# Tuning a nanobody against an Aspergillus peptidylprolyl isomerase

The target is a peptidylprolyl isomerase from Aspergillus, an enzyme that speeds cis–trans interconversion of peptide bonds preceding proline.

Target sequence: MGLERKVLSSGNGVDFPTSQDKVTVRYTLGLYDSSKADNNFMGDVIMASYGPPQTIPLEPGSNIRGFLEGVPQMSLGEHAILTFTPDMGLGEQGVYRRDGPLVTMNIPAHTNYVLDIELLAINDKKA

Starting nanobody: QVKLEESGGGLVQAGGSLRLSCAASGRTFSIYAMGWFRQTPGKERELVAAIYWRIDKTHYADSVKGRFTISRDNAKSTVYLQMNSLKPEDTAVYYCAAVGFLSLRLYWGPGTQVTVSS

Here is the predicted structure of the unmutated complex.
């Protein structure tokens, strides 16, 4: 199983996004670290929404598979931790860049991802 | 389908200035960062400047610090590069680049020529 979901706070249990929707989210994406149980196994941070929530489409091919497959399982208002294998992220090979935000990325090979995410809106419907 | 479109290139004398613009369009694209690369024949593309889309943080190559300024207009999905005190060695094709949120791959514009004459 490539994707696990741990619900931190339940959503409304009735409104689930589809691949035709855009979602408004707040999130932090990091590398899985087994020593970080007190932080939902979130190790080094790769990316975060920073500041205001961000509206992101769910159509196929628009994003990494962990996000596109995990978010439709969440209901409106839900806060969850999505943990997924490298094939649902950027693949089994790592990414090593050193030249600023466009090319500075340090994702070791064979490392799972941890996505802490809040689903704040589905299209125009707010939680 | 993400589309990046540069403008503002051209011919300028040394010591002059140019301002490049790059607009991002297309659905399914949430910008994490944008920036500029440049390339001269026979060499690899090099990063010139980059800007985070949601925080006030920038990065510059050492060769352009103090002369170039990157800025953005989030409402227009547009990044700018103000190039001052231009030198002949700044001559290159300048490429706009963007990285989308959670996709983590670079998208590229077709490039715009900047030529700085002596």
């Amino acid at each position: 199983m490539g994707l696990e979901r741990k619900v931190l706070s339940s959503g409304n249990g009735v409104d689930f996004p589809t691949s035709q929707d855009k979602v408004t989210v707040r999130y932090t994406l990091g590398l899985y670290d087994s020593s970080k149980a007190d932080n939902n196994f979130m190790g080094d941070v790769i990316m975060a929404s920073y500041g205001p929530p961000q509206t992101i489409p769910l159509e196929p091919g628009s994003n990494i598979r962990g996000f596109l497959e995990g978010v439709p399982q969440m209901s409106l208002g839900e806060h969850a931790i999505l943990t997924f294998t490298p094939d649902m992220g950027l693949g089994e090979q790592g990414v090593y860049r050193r030249d600023g935000p466009l090319v500075t990325m340090n994702i070791p090979a064979h490392t799972n991802y941890v996505l802490d995410i809040e689903l704040l809106a589905i299209n125009d419907k707010k939680a | 389908q993400v589309k990046l479109e540069e403008s503002g290139g051209g011919l300028v004398q040394a010591g002059g200035s140019l301002r490049l613009s790059c607009a991002a369009s297309g659905r399914t694209f949430s910008i994490y960062a944008m920036g500029w690369f440049r390339q001269t024949p026979g060499k690899e593309r090099e990063l010139v400047a980059a800007i985070y889309w949601r925080i006030d943080k920038t990065h510059y190559a050492d060769s352009v610090k103090g002369r170039f300024t990157i800025s953005r207009d989030n409402a227009k999905s547009t990044v700018y590069l103000q190039m001052n005190s231009l030198k002949p060695e700044d001559t290159a094709v300048y490429y706009c680049a963007a990285v989308g949120f959670l996709s983590l791959r670079l998208y590229w514009g077709p490039g715009t020529q900047v030529t700085v004459s002596s």

Both chains are numbered sequentially, without antibody conventions. The target's site includes a hydrophobic patch (Tyr27, Leu29, Ile56, Ile64, Phe67), the polar Gln54 and Asn63, and a loop carrying Pro101 and Leu102. The binder's CDR3 covers the patch, while its CDRs and framework share the loop.

All structures and outcomes here are computed rather than measured. Each trial mutates the incumbent, the best design so far.

## Ser30→Pro, Tyr32→Asp and Phe101→Tyr

Is predicted binding weaker or stronger with these mutations? Weaker, so the starting design stays.

In the incumbent, binder Tyr32 rests against target Met47, and binder Phe101 against target Tyr27, Gln54 and Ile56. The variant cannot be placed reliably, so the responsible mutation is unknown.

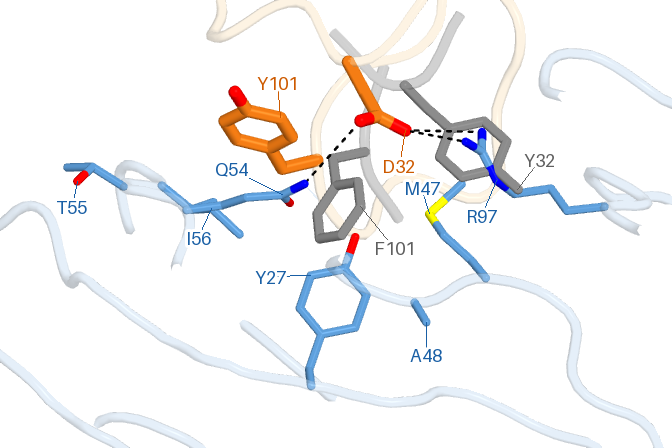
Phe101→Tyr and Tyr32→Asp are shown with old side chains gray, new ones orange, and target residues including Tyr27, Met47 and Gln54 blue. The close-ups each come from a single predicted structure, whose polar contacts are dashed; the text follows the consensus of the predictions, so the two can differ.

## Phe101→Glu and Leu102→Tyr

True or false: this pair strengthens modelled binding? False; it weakens, and the pair is dropped.

Both original residues lie against the hydrophobic patch. A charge and a hydroxyl may be costly to bury there, but no dependable structure emerges to confirm this.

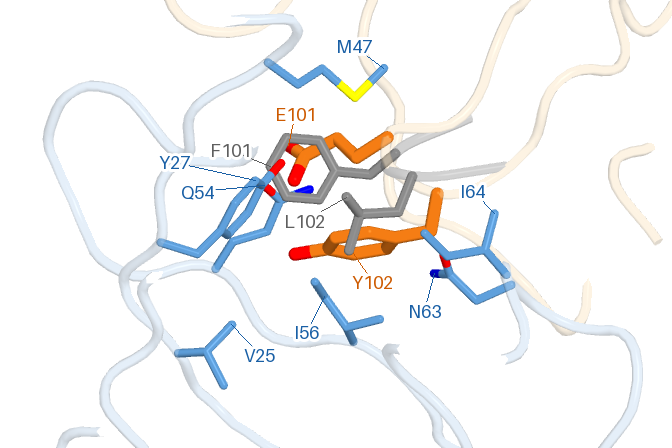
Leu102→Tyr and Phe101→Glu are overlaid on the earlier pose, near target Tyr27, Ile56 and Ile64.

## Leu102→Phe and Arg105→Leu

Is this variant predicted to bind worse than the incumbent? No, they're comparable, and a tie leaves the incumbent in place.

Binder Phe102 keeps leucine's partners and adds target Asn63 and Leu115. Meanwhile, binder Phe101 loses its backbone hydrogen bond to target Asn63, and binder Leu104 leaves target Met47. Gains and losses may cancel. The new Leu105 finds no lasting partner.

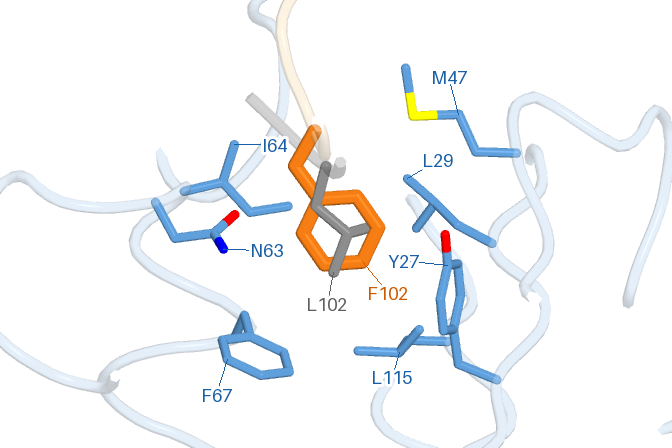
Leu102→Phe appears among target Tyr27, Leu29, Phe67 and Leu115.

## Gly100→Ser

Is computed binding better, worse or the same with Gly100→Ser? About the same, so glycine stays.

This CDR3 glycine only grazes target Met47, and serine makes no consistent contact. Binder Phe101 again loses its backbone bond to target Asn63, suggesting that this bond is dispensable.

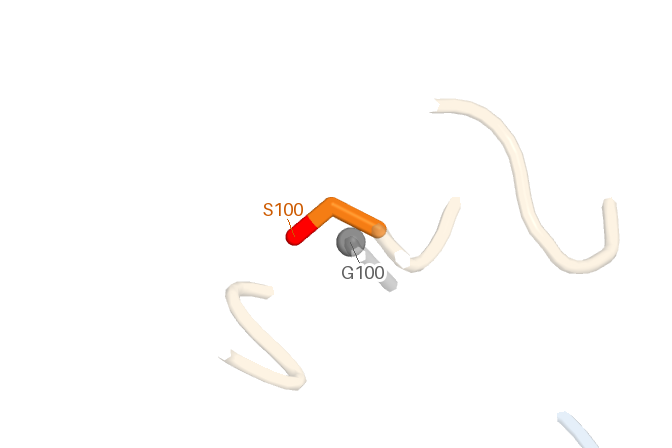
Gly100→Ser is shown with no target residue near enough to draw.

## Thr28→Asp and Leu104→Ile

Do these mutations damage predicted binding? They don't; it holds steady, and neither is kept.

In CDR1, position 28 gives up only a glancing touch on target Pro57. In CDR3, isoleucine retains target Leu90 but loses target Met47 and Met105, contacts the design can apparently spare.

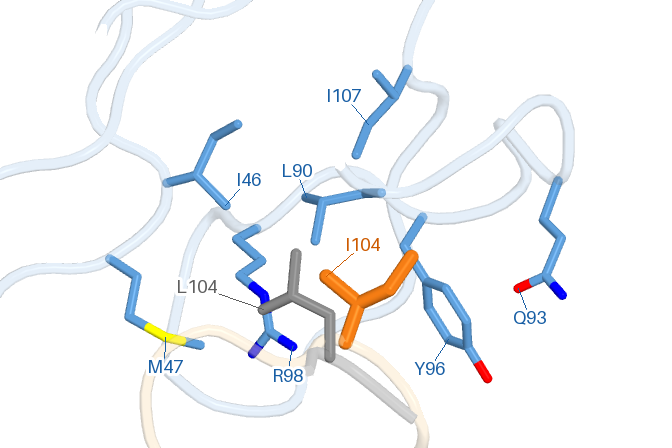
Leu104→Ile is shown with target Met47 and Leu90.

## Arg54→Asn

What does Arg54→Asn do to modelled binding? Nothing meaningful, so arginine remains.

This CDR2 arginine leans on target Gln54, whereas the shorter asparagine just brushes target Pro52 and Gln54. That packing seems to contribute little here.

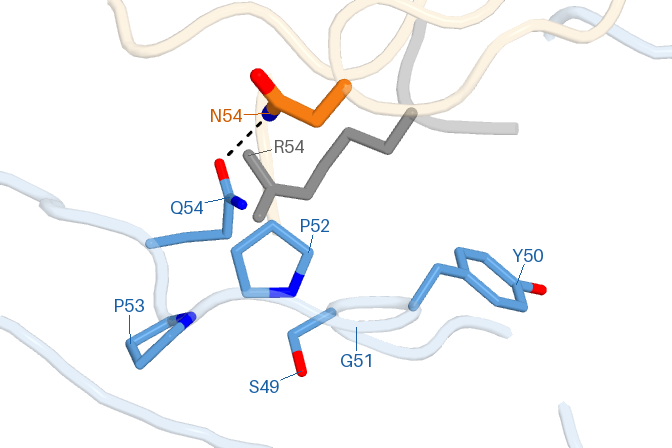
Arg54→Asn appears beside target Pro52, Pro53 and Gln54.

## Gly35→Arg and Phe101→Ile

Should we expect weaker or stronger binding from this pair? Weaker, by the prediction, and both are discarded.

Binder Gly35 lies just within reach of target Leu102, so arginine might crowd that loop. Isoleucine removes the aromatic ring facing target Tyr27. Either could matter, but the variant's placement is too uncertain to tell.

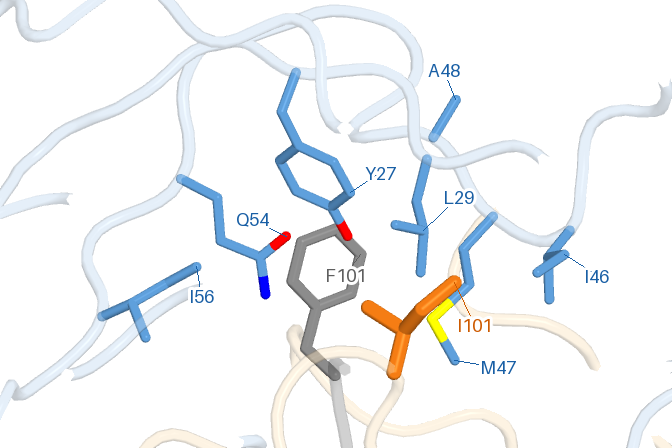
Phe101→Ile is overlaid on the earlier pose, near target Tyr27, Gln54 and Ile56.

## Ala33→Lys

Is it true that Ala33→Lys strengthens predicted binding? No; it gets weaker, and alanine stays.

This CDR1 alanine sets its methyl group against target Pro101. The lysine variant has no trustworthy pose, plausibly because a long, charged side chain fits poorly so close to the proline.

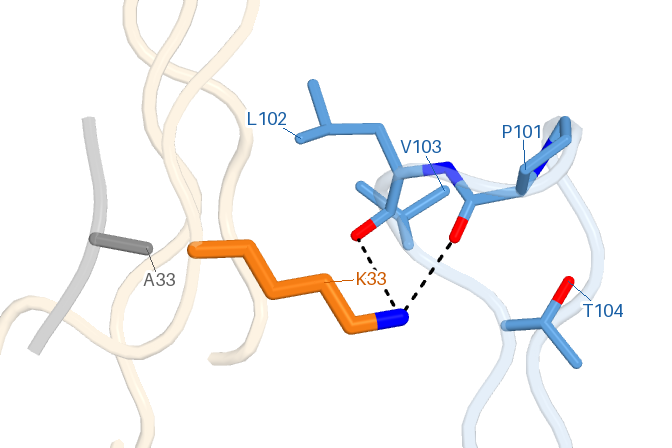
Ala33→Lys is shown with target Pro101, Leu102, Val103 and Thr104.

## Phe101→His

Is Phe101→His computed to bind worse than the incumbent? No, far better, and it becomes the new incumbent.

Histidine preserves phenylalanine's packing against target Tyr27, Gln54 and Ile56, adds Ser49, and hydrogen-bonds to Tyr27 and Gln54. The likely advantage is a flat ring that also satisfies its polar neighbours. Elsewhere, binder Ser30 gains a hydrogen bond to target Gln54 and binder Ser103 to the backbone of target Ser62, while binder Arg54 stops leaning on Gln54.

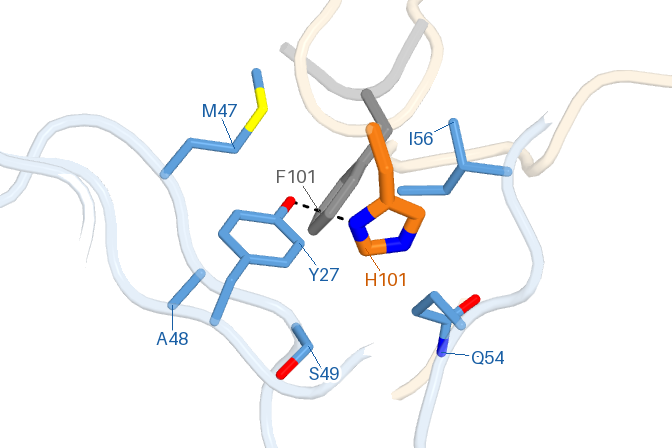
Phe101→His appears among target Tyr27, Ser49, Gln54 and Ile56.

## Ser30→Thr and Leu106→Ile

Does this pair leave predicted binding better, worse or the same? About the same, so neither is adopted.

Binder Thr30 loses serine's hydrogen bond to target Gln54. Binder Ile106 trades a faint touch on target Leu102 for packing against Arg98. Target Pro101 gains binder His59 but loses binder Tyr32 and Ala33, part of a reshuffle with no evident net benefit.

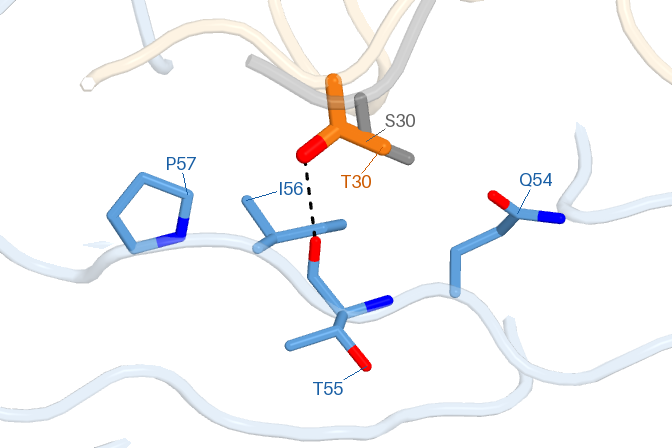
Ser30→Thr is shown beside target Gln54, Thr55, Ile56 and Pro57.

## Ser30→Leu and Ser103→Asp

Does modelled binding suffer with these mutations? It doesn't; it improves, and both join His101 in the incumbent.

Binder Leu30 exchanges the bond to target Gln54 for nonpolar packing against Ile56 and Pro57. Target Gln54 now bonds to the backbone of binder Phe29 and to binder Arg54, which also bonds to the backbone of target Pro52. Binder Asp103 loses the bond to target Ser62 and makes only light contacts. Leucine looks the likelier contributor, but neither mutation is tested alone.

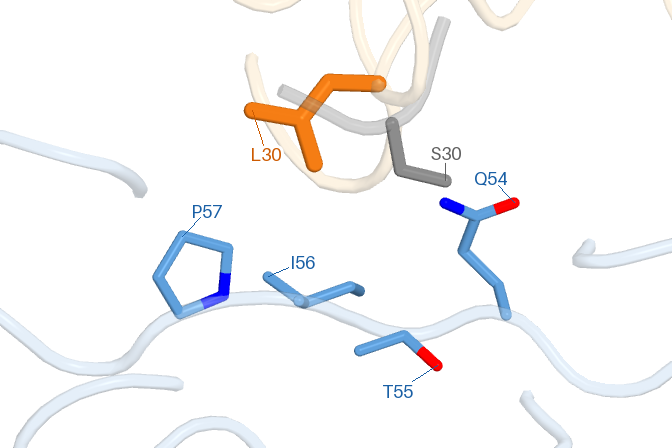
Ser30→Leu appears alongside target Gln54, Ile56 and Pro57.

## Ala33→Pro, Val99→Phe and Leu104→Ile

What is the predicted binding outcome of this trio? A large reduction, so the incumbent stands.

Beforehand, binder Ala33 and Val99 meet target Pro101 and Leu102 respectively, and binder Leu104 meets target Leu29, Ile64 and Leu90. Afterwards, no reliable complex is found. Proline could distort the backbone or phenylalanine crowd the loop. Isoleucine cannot be cleared either, since its earlier tie involves a different incumbent.

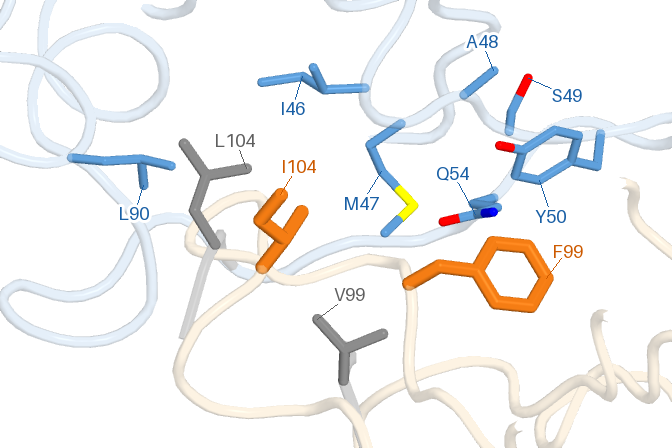
Leu104→Ile and Val99→Phe are shown with target Met47, Tyr50 and Leu90.

## Val99→Leu, Gly100→Leu and Leu102→Met

Weaker or stronger: what is predicted for these CDR3 mutations? Stronger, and all are carried forward.

Binder Met102 keeps leucine's hydrophobic partners and its backbone bond with target Ile64, while extending to target Leu115. Its backbone bond to target Asn63 gives way to packing. A flexible side chain may follow this patch more closely.

Binder Leu99 holds target Leu102 and adds Met47, which binder Leu100 only skims. Target Asn63 also loses its bond to the backbone of binder His101 and gains one from binder Gln1. The credit cannot be divided among the mutations.

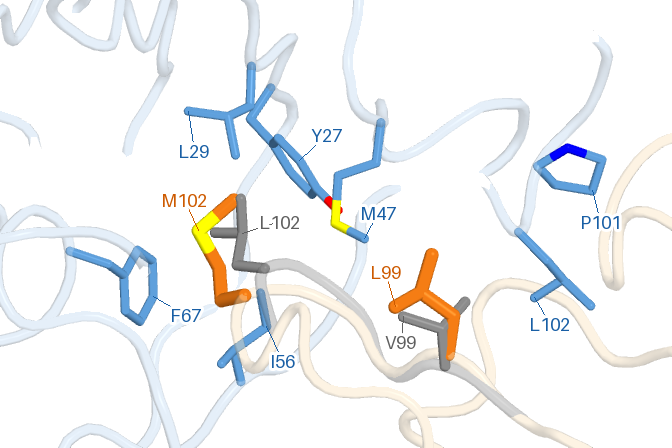
Leu102→Met and Val99→Leu appear with target Tyr27, Met47, Phe67 and Leu102.

## His101→Lys

True or false: His101→Lys strengthens computed binding? False; it becomes far weaker, and histidine stays.

Lysine still lies against target Gln54 and Ile56, but loses the hydrogen bonds to Tyr27 and Gln54 and the packing with Tyr27 and Ser49. Binder Phe29 and Leu30 lose contacts too, and new hydrogen bonds elsewhere do not compensate. A flexible, charged chain apparently cannot replace the polar ring.

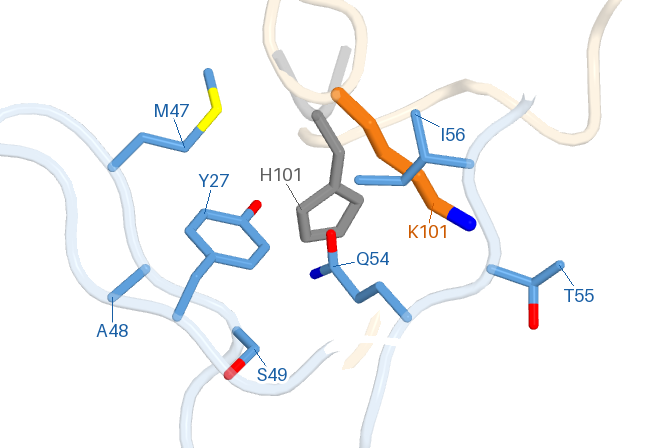
His101→Lys is shown among target Tyr27, Ser49, Gln54 and Ile56.

## Gly35→Ala

Is Gly35→Ala expected to bind worse than the incumbent? No, they're comparable, and glycine is retained.

Either residue makes only marginal contact with target Leu102. The added methyl seems tolerated, although binder Ala33 slips off target Pro101.

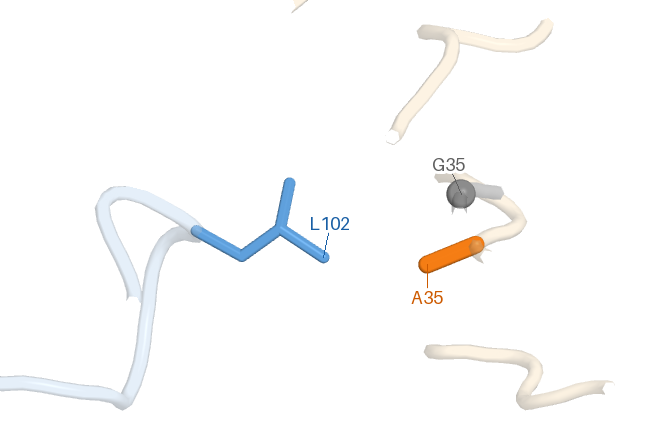
Gly35→Ala appears beside target Leu102.

## What the predictions favor

The best design carries Ser30→Leu, Val99→Leu, Gly100→Leu, Phe101→His, Leu102→Met and Ser103→Asp. It is predicted to bind far better than the start, with a confidently modelled interface.

Final sequence: QVKLEESGGGLVQAGGSLRLSCAASGRTFLIYAMGWFRQTPGKERELVAAIYWRIDKTHYADSVKGRFTISRDNAKSTVYLQMNSLKPEDTAVYYCAALLHMDLRLYWGPGTQVTVSS

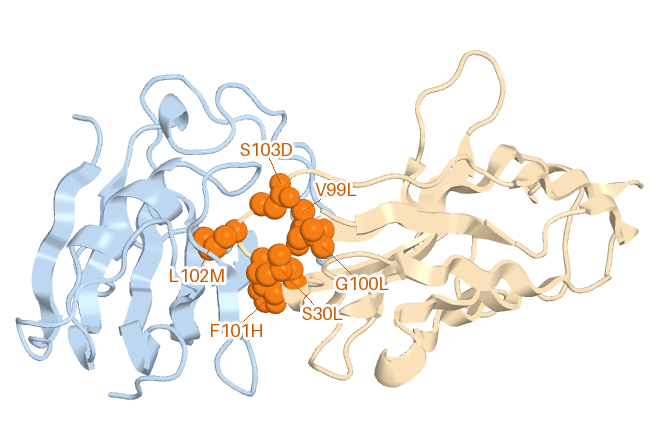
The final complex shows the target in pale blue and the binder in pale orange, with mutated side chains as orange spheres.

The predictions most clearly favor histidine at binder position 101, where it both packs against and hydrogen-bonds to target Tyr27 and Gln54. Around it, they favor nonpolar side chains: Met102 on the hydrophobic patch, Leu99 against target Met47 and Leu102, and Leu30 against target Ile56 and Pro57. Support for those three comes only from combined mutations.

Binder positions 33 and 35, facing the target's Pro101 loop, appear best kept small. Lysine at 33 or 101 is directly disfavored. Tyrosine, glutamate or isoleucine at 101, proline at 33, arginine at 35 and phenylalanine at 99 also deserve caution, though each appears only alongside other mutations.